Variants of a minibinder against a bacterial 4Fe-4S ferredoxin-type domain-containing protein

The target is a 4Fe-4S ferredoxin-type domain-containing protein from bacteria.

Target sequence: MSKNGILIDYQYCTGCRSCEVACRNEKKIPKDKWGIKMTEVGPFNVEGDKWEWNFVPVPTQLCDLCEDRLAKGEKAACALHCLGQCMEIGPIEELAKKAAEKGTRVAVFLP

Starting binder sequence: GPSKKERIRIYKRRILELDRLRYQALDEGDLRRAYRIKREMDYLYYKIFRIKGFDVEYSYYLQ

Here is the predicted structure of the unmutated complex.
């Protein structure tokens, strides 16, 4: 299997929107569109002292997994500028293994 | 004064500390303080983006 995806380990995402700005700059995406869009979930109480308040970058149909940069051996724009270093592009089988190892608040996208 | 790289490093450290304090505020049920801390973090993100040369205005974070 050779299909790539993007893993987002959002337990480390602080909601900085670096991914949105970097992607827009790299792909020359208009201001009213996104290659990847940071979303906010919460805040709400789950139970006791446990809260849901997460920021989850979600790639859109405009995301091409930065294929041109990867072909040059460079990191995807969103990953390069991610302050939480929470993004990885790679074969979906390898990302699935990593997601299972992380165990929580991780997503794998096939944009 | 500190270099661009050093300023970014300082801001990133502060963002991490503020994130910890934000969760502490949530644990105490102080949602208003948690949001105020997030806004302070957003200001630091903005400063980092400006140093990096991104075309971003602070109003981007006031949504």

All structures and outcomes here are computed predictions, plausible but not confirmed by measurement.

Q: With the starting design as the baseline, or best design so far, what does R22F in the binder's first helix do?

A: Predicted affinity stays about the same, so the edit is not kept. The binder's Arg22 rests against the target's Trp53, and phenylalanine reaches both Trp53 and Phe55. Either side chain seems able to cover this aromatic patch.

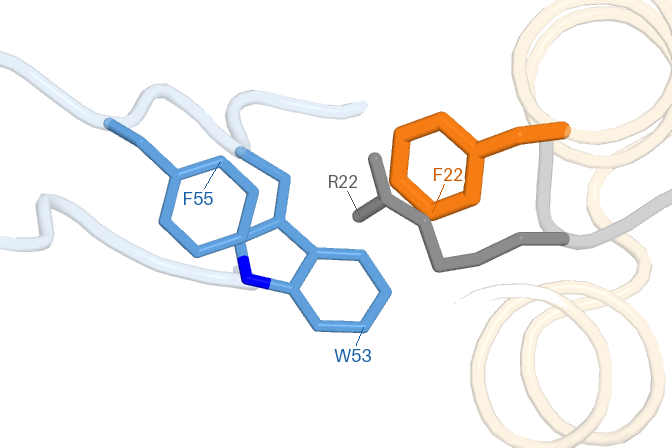
R22F beside the target's Trp53 and Phe55, with the old side chain in gray, the new one in orange and target residues in blue. Each close-up shows one of several predicted models, with close polar atoms joined by dashes; the text goes by what most predictions agree on, which may be fewer bonds.

Q: How does Q63D, at the end of the binder's C-terminal loop, fare?

A: The predicted effect is neutral, and the baseline stands. Gln63 only grazes the target's Arg17, whereas aspartate forms a salt bridge with it. A charge pair at a chain end may be too exposed and mobile to add much.

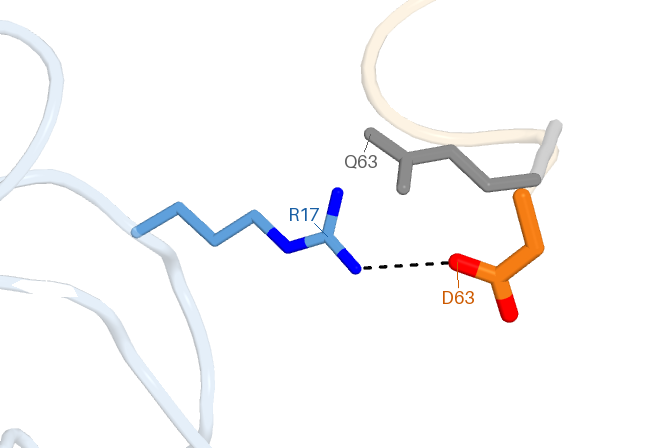
Q63D next to the target's Arg17.

Q: What happens with Y60E, in the same loop?

A: By the model, this variant is about as likely to bind as the baseline, so Tyr60 stays. The tyrosine lies against the target's Arg17 and hydrogen-bonds to Glu20. Glutamate keeps the backbone hydrogen bond to Arg17 but trades those contacts for salt bridges with the target's Arg24 and Lys31, apparently an even exchange.

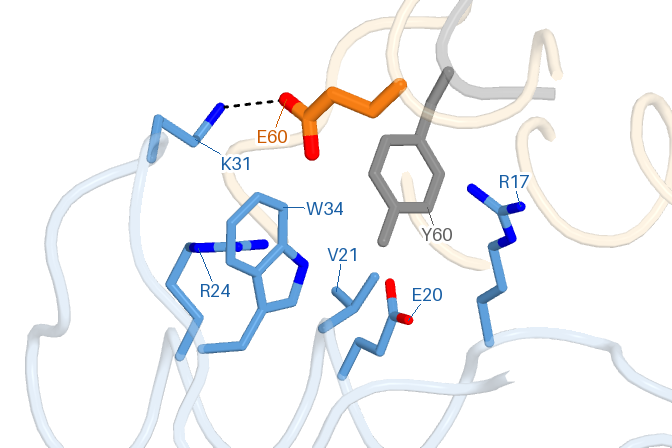
Y60E among the target's Arg17, Glu20, Arg24 and Lys31.

Q: What does K38V, in the binder's second helix, do to the complex?

A: It is predicted to destabilize the complex and is dropped. Lys38 lays its long side chain against the target's Trp53 and Phe55. The model cannot place the valine variant reliably, so its contacts are unknown, but a short, branched side chain may fail to reach these rings.

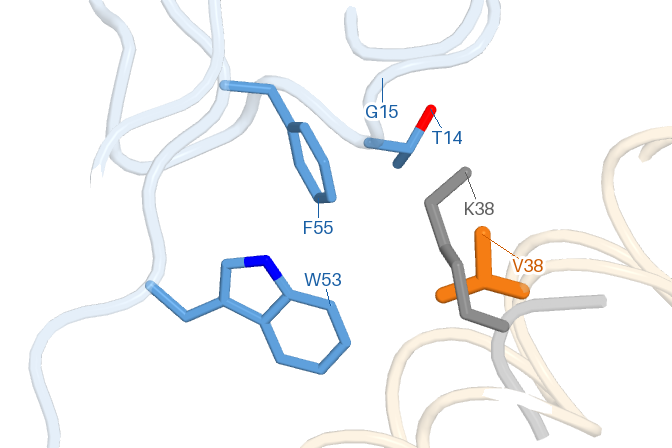
K38V with the target's Thr14, Gly15, Trp53 and Phe55.

Q: How does Q24K, in the first helix, compare with the baseline?

A: Predicted affinity is essentially unchanged, and the binder keeps Gln24. Neither glutamine nor lysine makes a lasting contact with the target, which probably explains why the added charge matters little.

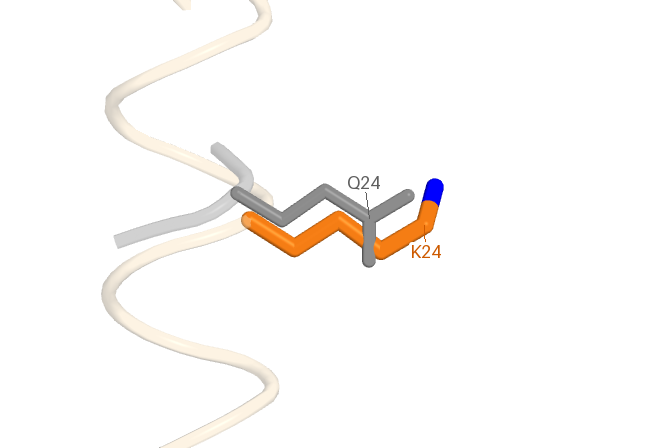
Q24K, with no target residue near enough to be drawn.

Q: What comes of R20E, a charge reversal in the same helix?

A: The edit is predicted to be neutral and is not carried forward. Neither side chain engages the target steadily. Elsewhere the binder's Phe49 picks up a contact with the target's Val21, without evident benefit.

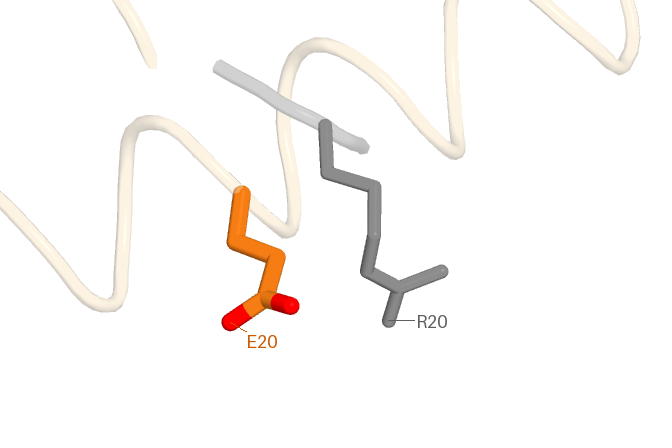
R20E, with no target residue close enough to show.

Q: What is the effect of Y45A, in the second helix?

A: Predicted affinity rises sharply, and this variant becomes the baseline. Tyr45 hydrogen-bonds to the backbone and side chain of the target's Thr14 and sits against Cys16 and Leu83. Alanine retains only the Cys16 contact, but other binder residues gain: Ile15 meets the target's Thr14, Ile48 meets Leu83, and Lys38 hydrogen-bonds to the backbone of Gly15. The binder's Ala34 loses touch with the target's Trp53. A likely reading is that the bulky tyrosine, despite its own contacts, props the helices away from these target loops.

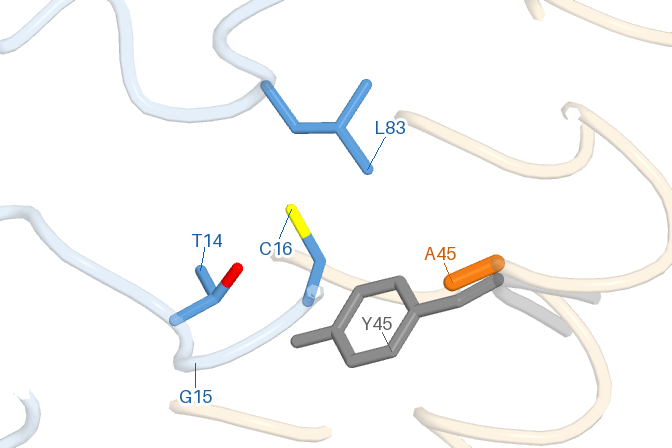
Y45A facing the target's Thr14, Gly15, Cys16 and Leu83.

Q: With Ala45 in place, what do D19E in the first helix and D55K in the loop do together?

A: The predicted effect is strongly negative, and both are discarded. Binder position 19 touches the target's Thr14 with either acid. Asp55, however, forms a salt bridge with the target's Lys31, while Lys55 finds no stable partner and may be repelled. The binder also loses hydrogen bonds to the target's Trp51 and Trp34. The charge reversal is the more obvious suspect, though the pair does not isolate it.

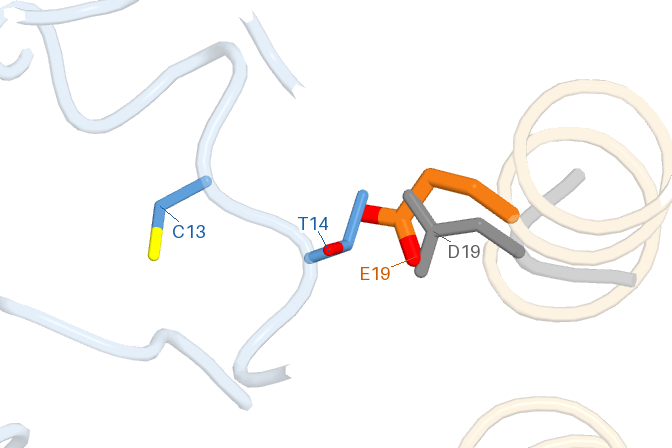
D19E near the target's Cys13 and Thr14.

Q: How does I48Q, in the second helix, turn out?

A: Predicted affinity holds level, and the baseline keeps Ile48. Isoleucine packs against the target's Leu83, whereas glutamine only brushes Ser18. This particular hydrophobic contact therefore appears dispensable.

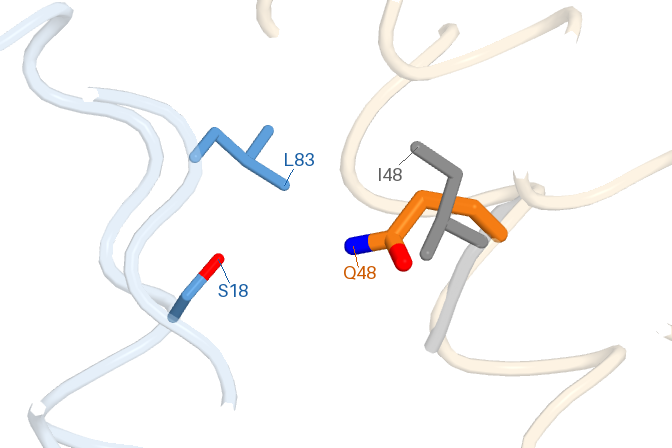
I48Q with the target's Ser18 and Leu83.

Q: What follows from combining K12R and I15V in the first helix?

A: The pair is predicted to stabilize the complex, and both edits join the baseline. The binder's Lys12 simply leans on the target's Leu83, while arginine also hydrogen-bonds to that residue's backbone and extends to Gln85. Val15 keeps isoleucine's contact with the target's Thr14 and adds Leu83. A closer fit around the Leu83 loop plausibly outweighs the lost hydrogen bond between the binder's Tyr60 and the target's Trp34, but neither edit can be credited alone.

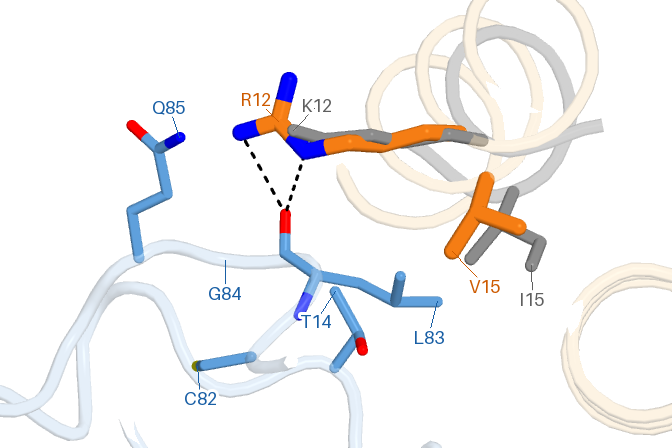
K12R and I15V beside the target's Thr14, Leu83 and Gln85.

Q: How does this baseline respond to K52S in the second helix together with D55E in the loop?

A: By the model, the variant is far less likely to bind, so neither edit is kept. Lys52 lies along the target's His81 and hydrogen-bonds to it, and Asp55 holds the target's Lys31 through a salt bridge and a backbone hydrogen bond. Neither replacement stays in contact with the target. Glutamate preserves the charge, which suggests that geometry also matters for pairing with Lys31, although either edit could contribute to the loss.

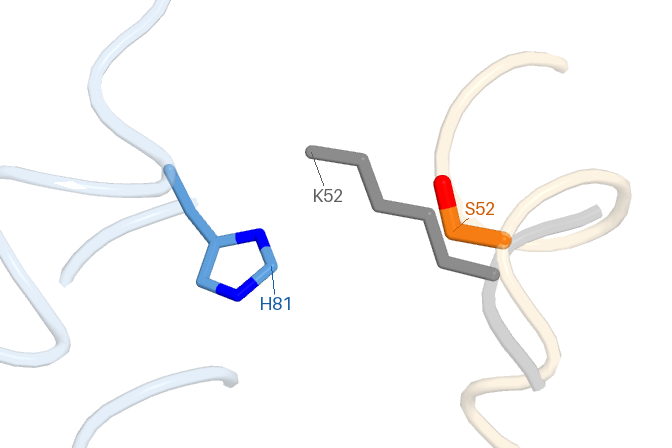
K52S next to the target's His81.

Q: What about the reversion R12K paired with K52L?

A: Predicted affinity falls, and the baseline is unchanged. The binder's Lys12 still touches the target's Leu83 but lacks arginine's hydrogen bond to its backbone and the contact with Gln85. Leu52 cannot hydrogen-bond through its side chain and only skims the target's His81. Both edits thin the contacts with this stretch of the target, and their shares cannot be separated here.

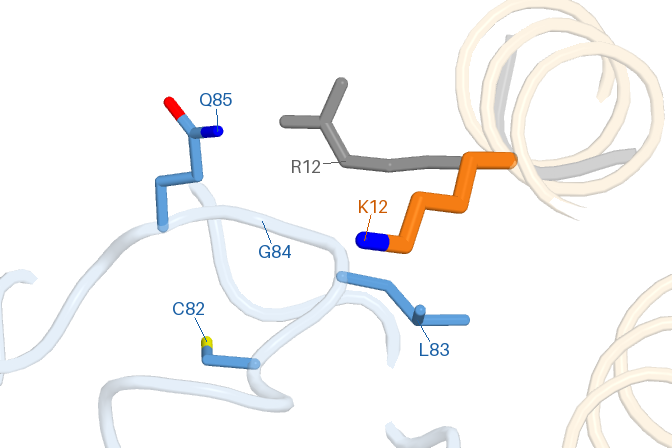
R12K alongside the target's Cys82, Leu83, Gly84 and Gln85.

Q: What does F49L, in the second helix, do?

A: Its predicted effect is positive, and Leu49 enters the baseline. Phenylalanine and leucine both sit against the target's Ser18 and Val21, and elsewhere the binder's Arg22 loses contact with the target's Phe55. The contacts do not explain the gain; the smaller, more flexible leucine may simply fit this helical surface more comfortably.

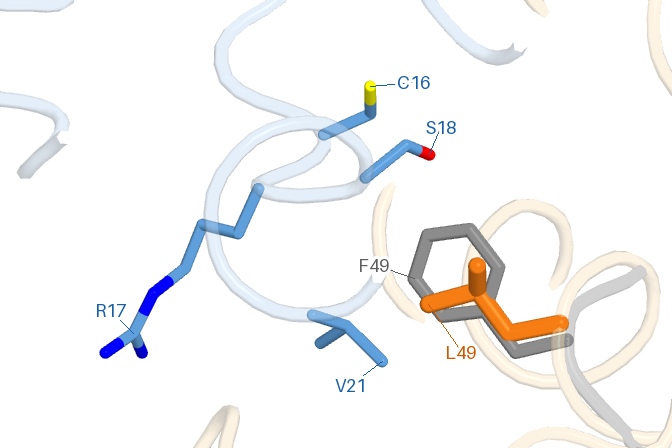
F49L near the target's Cys16, Arg17, Ser18 and Val21.

Q: What is the result of V15E and K38E, which put an acid in each helix?

A: Together they are predicted to destabilize the complex, and both are set aside. Val15 nestles against the target's Thr14 and Leu83, where glutamate makes only glancing contact. Glu38 still touches the target's Trp53 but gives up lysine's packing with Phe55 and its hydrogen bond to the Gly15 backbone. The binder's Leu26 also loses its backbone hydrogen bond to the target's Trp51. Either edit could be responsible, since a carboxylate suits nonpolar surfaces poorly and cannot donate a hydrogen bond.

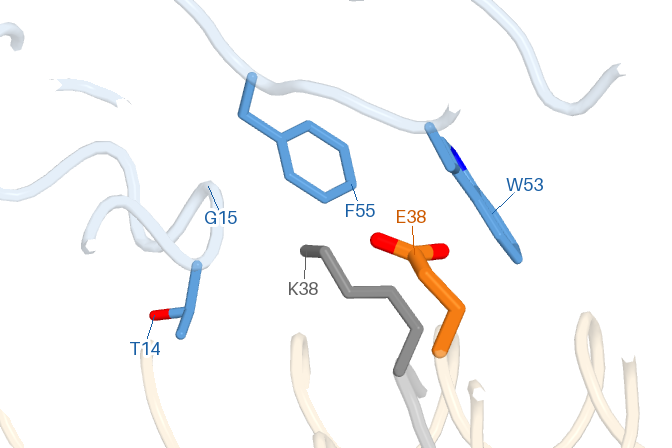
K38E with the target's Thr14, Gly15, Trp53 and Phe55.

Q: How does K52N fare as a single edit?

A: The model predicts no real change in affinity, so Lys52 remains. Asparagine loses the hydrogen bond to the target's His81 and hardly reaches that residue, while the binder's Arg22 and Ala34 gain contacts with the target's Trp53. The His81 bond thus seems nonessential. That shifts suspicion toward D55E and R12K in the earlier pairs, though those involve different replacements at position 52 and a different baseline.

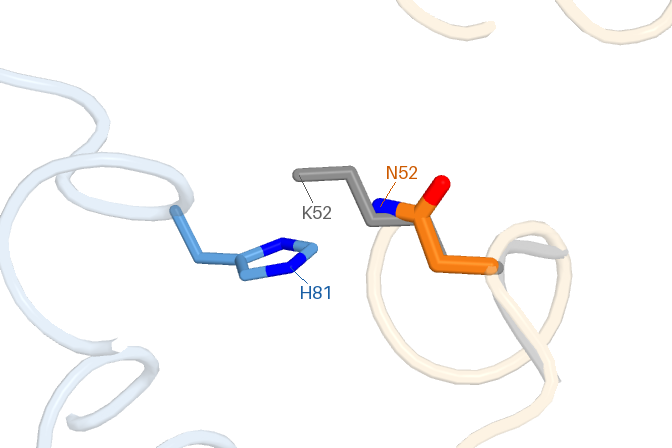
K52N beside the target's His81.

Q: What does Y35V, in the second helix, change?

A: The complex is predicted to be about as stable as before, and the edit is not adopted. Tyr35 spans the target's Pro43 and Trp53, while valine reaches only Trp53. The binder's Leu26 loses its hydrogen bond to the target's Trp51, but Arg22 and Tyr23 form new ones to the target's Trp53 backbone and Asn54, which may compensate.

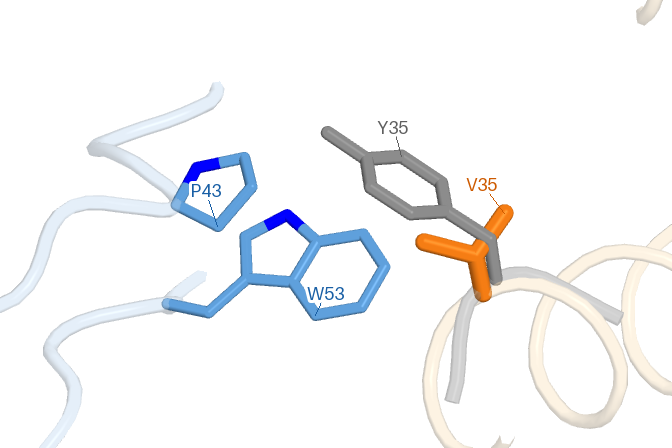
Y35V facing the target's Pro43 and Trp53.

The best design overall carries K12R, I15V, Y45A and F49L. By the model, it is far more likely to bind than the starting design, and its interface is predicted with confidence.

Final binder sequence: GPSKKERIRIYRRRVLELDRLRYQALDEGDLRRAYRIKREMDYLAYKILRIKGFDVEYSYYLQ

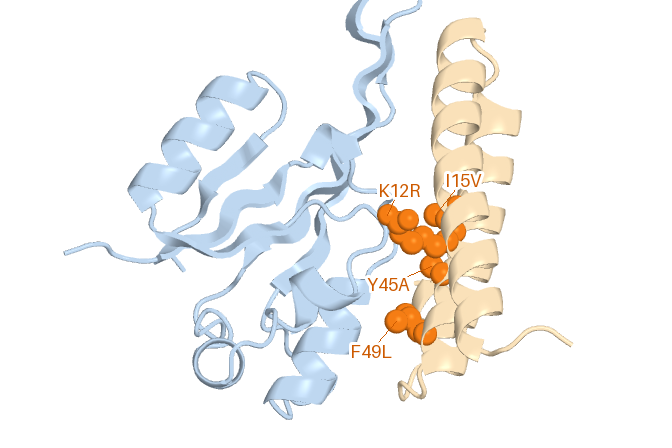
The whole final complex, with the target in pale blue, the binder in pale orange and the side chains that differ from the start as orange spheres.

The predictions favor a binder that fits closely against the target's loops at Thr14 to Cys16 and around Leu83. The clearest preference is for a small side chain, alanine, at binder position 45. Nearby, they favor the binder's Arg12 and Val15 as a pair, supplying a hydrogen-bond donor and compact nonpolar packing, and leucine over phenylalanine at position 49, against the target's Ser18 and Val21.

The target's Trp51, Trp53 and Phe55 are covered by nonpolar or long side chains from the binder's Arg22, Leu26, Leu31, Tyr35 and Lys38. Positions 22 and 35 tolerate the replacements tried, while position 38 appears to need lysine's reach and perhaps its ability to donate a hydrogen bond. In the binder's loop, Phe54 and Val56 meet the target's Val21, Tyr60 and Tyr61 meet Arg17, and the short acid Asp55 pairs with Lys31.

The predictions argue against a bulky tyrosine at binder position 45, valine at 38, acids at 15 and 38 together, and combinations that give up the salt bridge of Asp55 or the hydrogen bond of Arg12. Changing charge at binder positions 20, 24 or 63 brings no predicted benefit.